Shaping a nanobody against restriction endonuclease subunit R

An exposed strand flanked by aspartates poses a particular chemical problem: a binder must satisfy backbone groups that would otherwise bond to water, while fitting its side chains among negative charges. The target here, restriction endonuclease subunit R from the FCB group of bacteria, presents such a site to a nanobody. All structures and changes in binding described below are computed, not measured.

Target sequence: MKRLNLPAYDFDIGSDDDGNTVIYDDIRRKYIRLTPEEWVRQHLVRYLIHDRGFPAAYTVVESGFQYAGTPVRADIIMHNRTGQPIMLVECKAPEISIKEVVFEQLSRYNTVIDARYLLASNGRVHYCCEHEASGGYAFLPEVPVFEKED

Starting nanobody, numbered sequentially along the chain: DVQLVESGGGLVQPGGSLRLSCAASGRTLSDYVVGWFRQAPGKEREFVVAIRRSGRKNDAVSLEGRFTISRDNAKNTVYLQINSLRPEDTAVYYCASQEDSKIVSLIRTSKYAYWGQGTLVTVSS

A model of the two together, with the target as the first chain:
């Protein structure tokens, strides 16, 4: 797997019956086929929880998620301590450039979710923006540290 | 009741090759996952490569395919071929075994029930 611009973490990496490399996902509580995008996704979850302080509870990873009856397809959803969504995340493989269309996709989901942050990352470059009260988004200089919920 | 003994370590020049052996006694290795790990001074033990009962192999991606595992069931022995040796490959190398299953964790040391004492590989700088 390619080197990422994220801290190193201890992962549980193994093999399945078909000879695929697998990684244990602590959120989904199962082994997942390890792809370049999955490598990024697993690092970002660890980073947000352990290095940025986002609560692990209620974290959603690549599952069929419905919010108030509306399907949402973000790769990761982080929540505050009361279970409200606070960050939508889209992951790409390291060789894929992050383009503005990713944020158009995230902002469409966010019309329903109303999370404070949108994050798009390929594990090497991280773009994060904050939803403004005025209705727009402002890019942040770095991925934010979790603050006590309001 | 399974004993594993590594051999074949020693001093080698950069760019050289070395073949390590892991001989088992007490039980046959044919039904086990066998892995090689290494521990450099001051570092934690890290996964190098493993072979499953089926003969399927998995190696650490960071090692760039320089480490090849093989098994000889008739001799109850597993081998580690190390090519293009670098100074950072200097470490004590351990073989270890665990039960095979449908999905196995390969890199977690706590999953391996039996361990050898290790063999030292030193690559001159």

At the start, the binder's CDR3 loop runs along the strand, with Lys102, Val104, Leu106 and Ile107 making backbone hydrogen bonds to target Asp17, Ser15 and Ile13. From CDR2, Arg52 and Arg56 reach the target stretch from Ser15 to Gly19.

Round one puts tyrosine in place of Ile103 and asparagine in place of Arg108, both in CDR3. Under this variant, binding is predicted to be strongly disfavoured. Ile103 rests against target Asp16 and Tyr31, and Arg108 against target Asp12, whereas the variant cannot be placed reliably. Either added bulk or lost positive charge could be responsible. The starting design remains the running best.

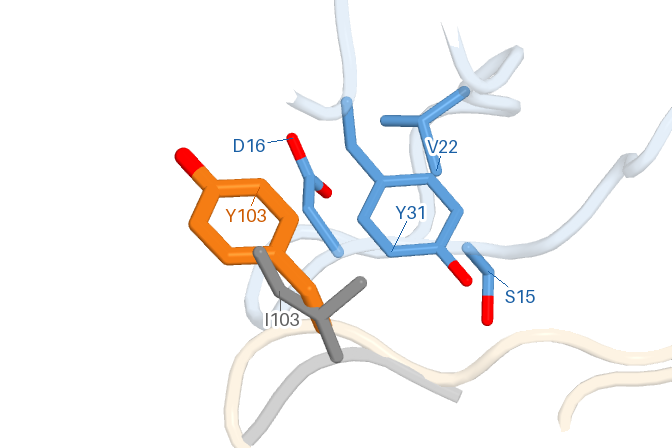
Tyrosine (orange) in place of Ile103 (gray), with target Ser15, Asp16, Val22 and Tyr31 in blue. Each close-up shows one of several predicted models, with close polar atoms joined by dashes; the discussion ignores those that don't recur across predictions.

Round two tries tyrosine in place of both Leu106 and Ile107 in CDR3. The computed verdict is destabilizing for binding. Both original residues bond to the backbone of target Ile13, and their side chains cover the strand from there to Ser15. No dependable arrangement emerges for the tyrosines, which may crowd this pairing, and they are dropped.

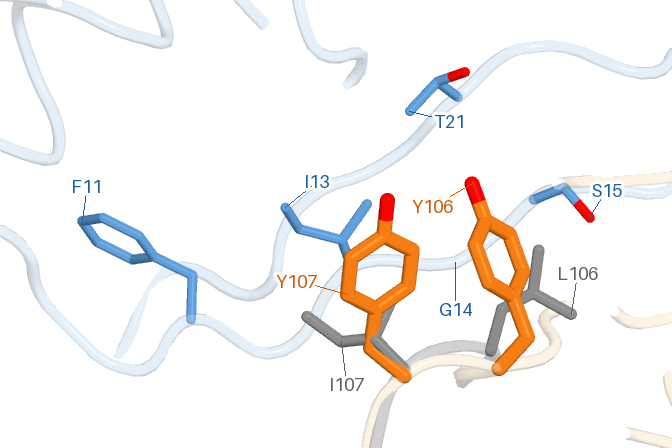
Tyrosines in place of Leu106 and Ile107, with target Phe11, Ile13, Gly14, Ser15 and Thr21.

Round three puts serine in place of Thr28 in CDR1 and leucine in place of Ile107. As a result, predicted affinity increases. Position 28 has no lasting contact with the target before or after, and Leu107 keeps the same backbone bond and packing with target Ile13. The contacts do not explain the gain, and neither mutation can be credited alone. Both enter the running best.

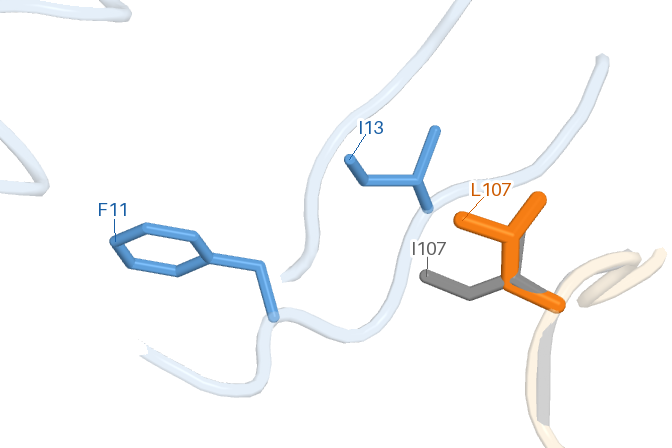
Leucine in place of Ile107, with target Phe11 and Ile13.

Round four brings histidine in place of Arg52 in CDR2 and glutamine in place of Ile103. With this pair, the modelled interaction is heavily disfavoured. Arg52 hydrogen-bonds to target Ser15 and the Asp16 backbone, which a shorter histidine may not reach, while glutamine puts a polar group where isoleucine meets target Tyr31. The variant's position is uncertain, so these remain inferences, and neither mutation is kept.

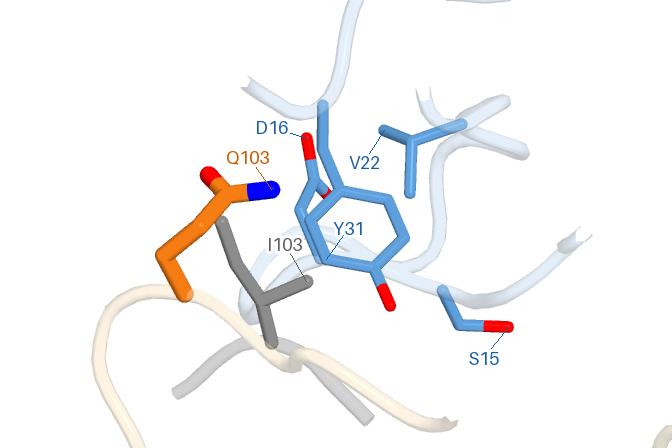
Glutamine in place of Ile103, with target Ser15, Asp16, Val22 and Tyr31.

Round five makes one change in CDR3, aspartate in place of Ser105. The prediction is sharply destabilizing for binding. The serine hydrogen-bonds to target Asp12, and the aspartate variant yields no trustworthy complex. A larger, negative side chain beside another carboxylate plausibly brings both crowding and repulsion. Serine stays.

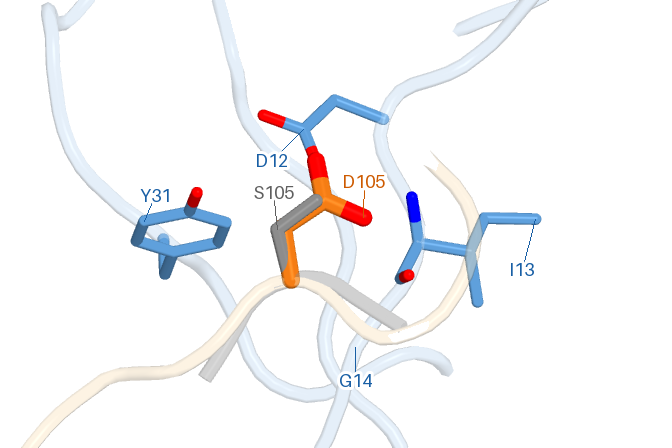
Aspartate in place of Ser105, overlaid on the earlier design's pose, with target Asp12, Ile13, Gly14 and Tyr31.

Round six puts histidine in place of Arg56 in CDR2 and tryptophan in place of Ser105. Expected affinity falls steeply as a result. Arg56 bonds to the backbone of target Asp17 and Asp18 and lies against Asp18 and Gly19, but where the new side chains sit is unresolved. Tryptophan may be too large for the serine's place beside target Asp12, although the two effects cannot be separated. Both are discarded.

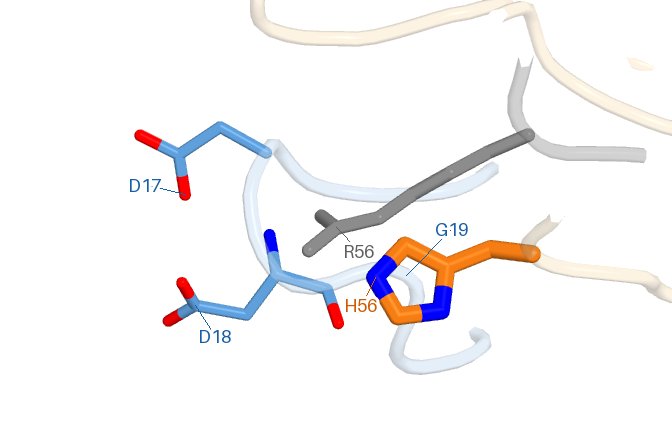
Histidine in place of Arg56, with target Asp17, Asp18 and Gly19.

Round seven tries asparagine in place of Ser105 and leucine in place of Arg108. Under this variant, interaction with the target is predicted to be strongly disfavoured. In the running best, Arg108 bonds to the backbone of target Asp10 and leans on Asp12, though it lies near the like charge of target Arg46. Leucine would remove that repulsion but also the hydrogen bond, and asparagine may disturb the serine's link to Asp12. No reliable binding mode appears, and the running best stands.

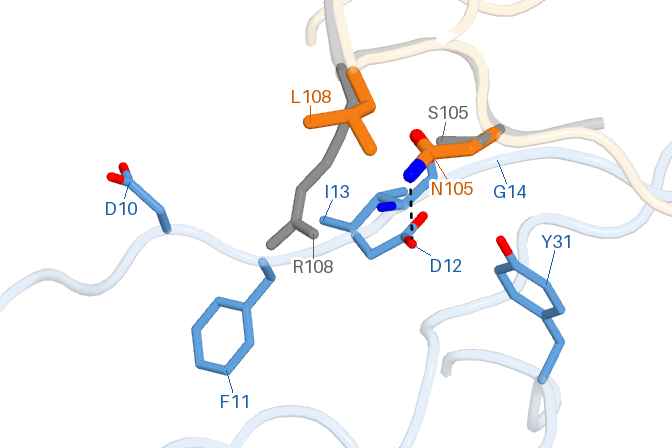
Asparagine in place of Ser105 and leucine in place of Arg108, with target Asp10 through Gly14 and Tyr31.

Round eight puts histidine in place of Asn58 in CDR2 and glutamate in place of Lys102 in CDR3. The modelled verdict is severely destabilizing. Asn58 only grazes target Ser15, while Lys102 pairs with the backbone of target Asp17 and lies against it. The variant has no clear placement, but reversing a charge beside an aspartate is a reasonable suspect. Neither mutation goes forward.

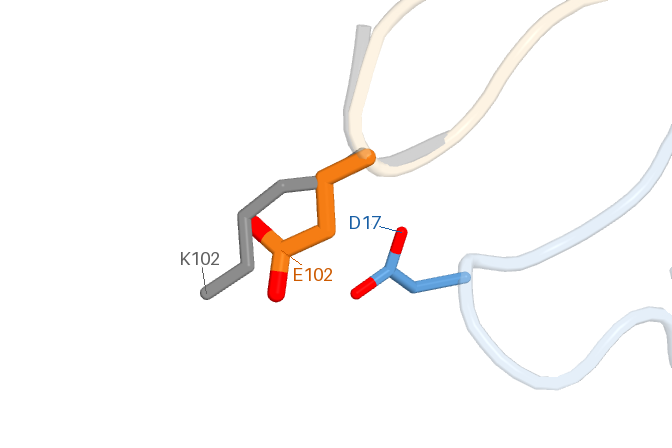
Glutamate in place of Lys102, with target Asp17.

Round nine puts isoleucine in place of Leu106. As a result, computed affinity decreases. The backbone bond to target Ile13 and the packing against Gly14 and Ser15 all persist, so the contacts offer no explanation. Isoleucine branches closer to the backbone, and that shape may fit less comfortably. Leucine is retained.

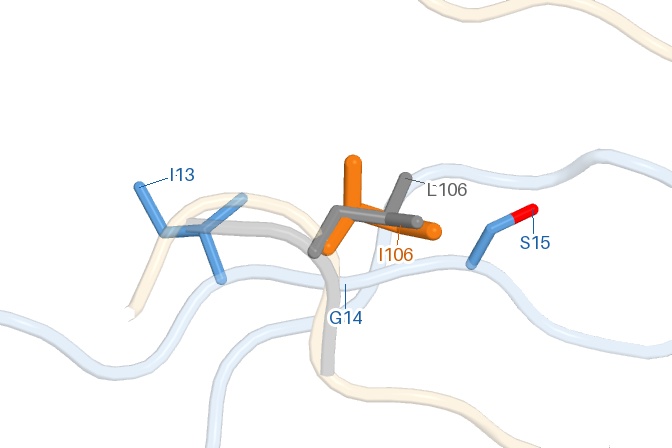
Isoleucine in place of Leu106, with target Ile13, Gly14 and Ser15.

Round ten tries serine in place of Leu107. With this mutation, binding is predicted to be favoured. Ser107 preserves the backbone pairing and packing with target Ile13 and adds hydrogen bonds to the backbone of Phe11 and Ile13, suggesting that a small hydroxyl satisfies groups that leucine cannot. Elsewhere, binder Arg52 settles against target Ser15 and binder Asn58 gains bonds to target Ser15 and Gly19, while binder Arg56 and Arg108 lose their bonds to target Asp17 and Asp10, respectively. Ser107 joins the running best.

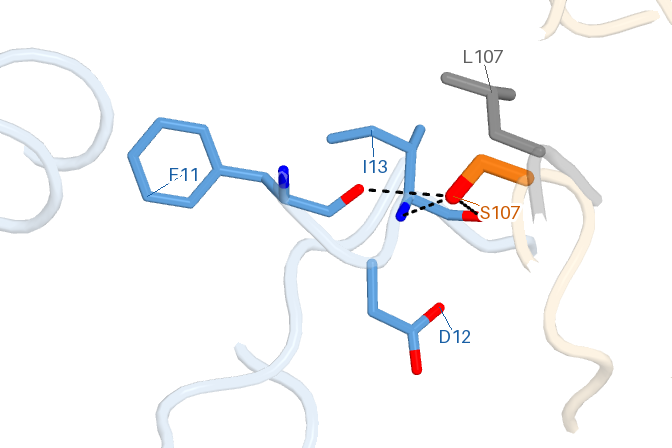
Serine in place of Leu107, with target Phe11, Asp12 and Ile13.

Round eleven brings valine in place of Ile103 and leucine in place of Ser105. The change is computed to be strongly destabilizing for binding. Valine offers less surface to target Asp16 and Tyr31, and leucine cannot replace the serine's hydrogen bond to target Asp12. Either could matter, and no convincing complex is available to distinguish them. Both are set aside.

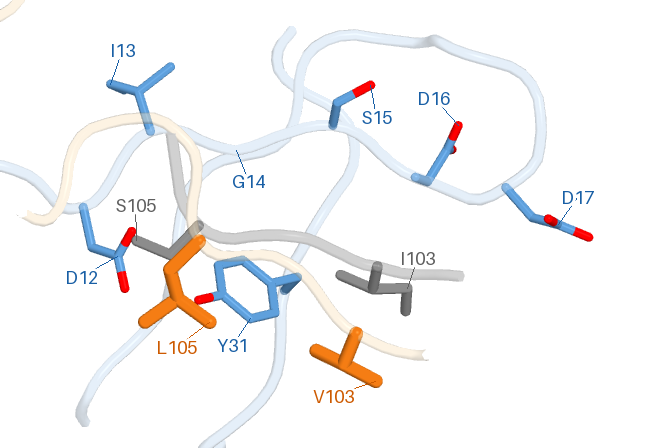
Valine in place of Ile103 and leucine in place of Ser105, overlaid on the earlier design's pose, with target Asp12 through Asp17 and Tyr31.

Round twelve puts arginine in place of Ser105, and predicted affinity decreases. Arg105 forms a salt bridge with target Asp12 and a hydrogen bond to Tyr31, but binder Ile103 loses its packing against target Asp16. Farther away, target Arg3 gains a salt bridge with binder Glu88 and an unfavourable neighbour in binder Arg86. Even a complementary charge fails to improve on serine, which suggests that small size matters here. Ser105 remains.

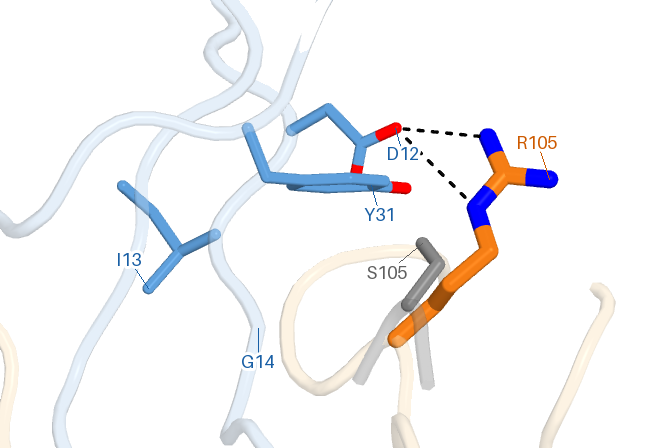
Arginine in place of Ser105, with target Asp12, Ile13, Gly14 and Tyr31.

Round thirteen puts asparagine in place of Arg56 and valine in place of Asn58. Under this variant, the modelled interaction is favoured. Position 56 trades its bond to the target Asp18 backbone for bonds to Ser15 and the Gly19 backbone, still resting against Gly19. Position 58 gives up bonds to target Ser15, Gly19 and Thr21 and now only brushes the surface, and binder Leu106 loses its packing against Ser15. Asn56 seems to take over much of the role of Asn58, but the gain belongs to the pair, and both are carried forward.

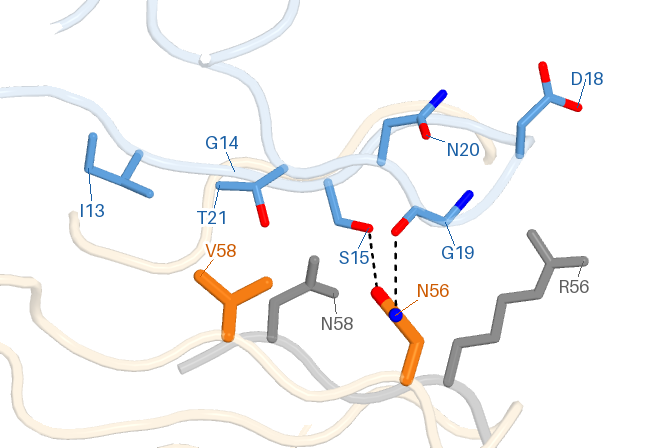
Asparagine in place of Arg56 and valine in place of Asn58, with target Ile13 through Ser15 and Asp18 through Thr21.

Round fourteen tries arginine in place of Leu106. The predicted verdict is sharply destabilizing. Arg106 keeps the backbone bond to target Ile13 and contact with Gly14, adding packing against Ile13 and a hydrogen bond to Thr21. In CDR2, Arg52 gains a salt bridge with target Asp17 and a bond to the Ser15 backbone, and Val58 meets Ser15. However, binder Arg52 and Asn56 both lose their bonds to that serine's side chain, and Arg52 no longer rests against it. This rearrangement may cost more than the new contacts repay, and leucine stays.

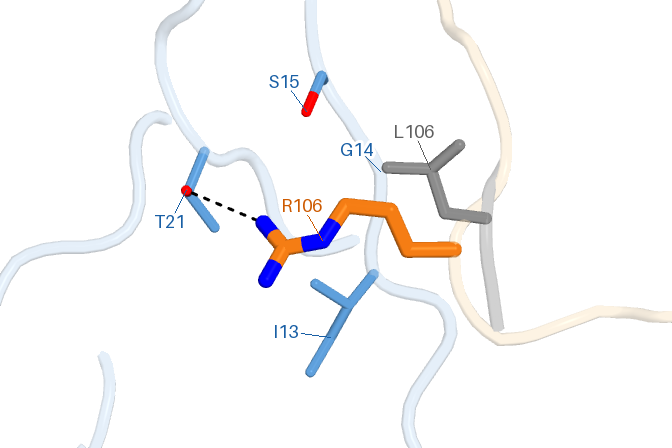
Arginine in place of Leu106, with target Ile13, Gly14, Ser15 and Thr21.

Round fifteen puts histidine in place of Ile103. As a result, expected affinity drops greatly. His103 still touches target Asp16 but loses Tyr31, and target Ser15 loses its packing with binder Arg52 and its bond to binder Asn56. A flat, polar ring seems a poor substitute for isoleucine's branched hydrocarbon, and it is not kept.

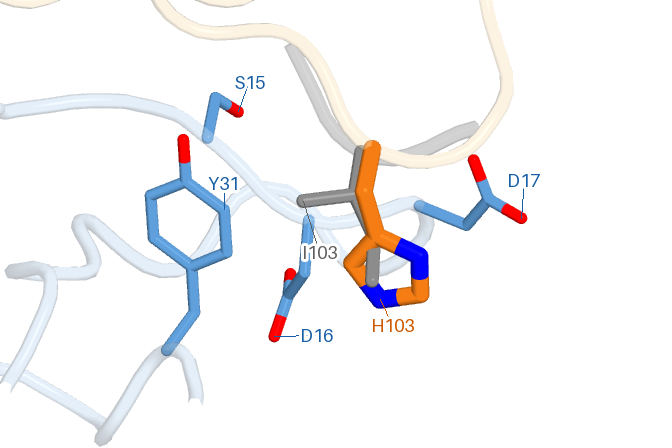
Histidine in place of Ile103, with target Ser15, Asp16, Asp17 and Tyr31.

The overall best design is the one from round thirteen, with serine in place of Thr28, asparagine in place of Arg56, valine in place of Asn58 and serine in place of Ile107. It is predicted to bind far better than the start, with moderate confidence in the modelled interface.

Final sequence: DVQLVESGGGLVQPGGSLRLSCAASGRSLSDYVVGWFRQAPGKEREFVVAIRRSGNKVDAVSLEGRFTISRDNAKNTVYLQINSLRPEDTAVYYCASQEDSKIVSLSRTSKYAYWGQGTLVTVSS

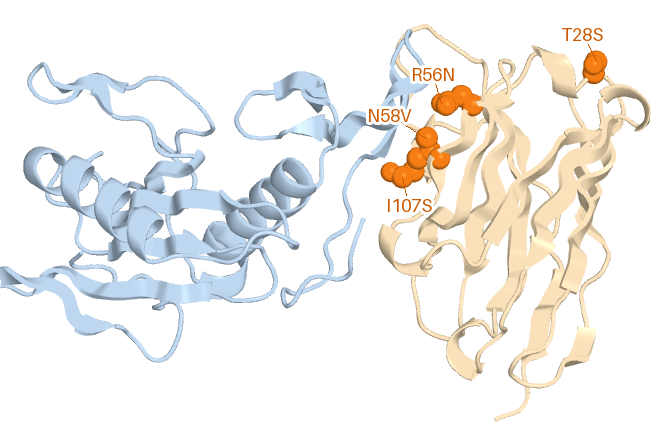
The whole final complex, with the target pale blue, the binder pale orange and side chains that differ from the start as orange spheres.

The predictions favour a binder whose CDR3 backbone pairs with target Ile13, Ser15 and Asp17 through positions 102, 104, 106 and 107. Along that stretch, they prefer isoleucine at 103 against target Asp16 and Tyr31, leucine at 106 over target Gly14, and small hydroxyls at 105 and 107, bonding to target Asp12 and to the backbone of Phe11 and Ile13. In CDR2, they favour hydrogen-bonding side chains around target Ser15, supplied by Arg52 and Asn56 with valine alongside at 58. Framework Val61 adds nonpolar contact with target Met1 and Trp39, though its contribution is untested. Binder Lys102 and Arg108 offer positive charge near target Asp17 and Asp10, but the case for them, as for Arg52, rests on paired mutations. The predictions argue against larger or acidic side chains at 105, polar rings at 103, altered branching or a long charged chain at 106, and probably negative charge at 102.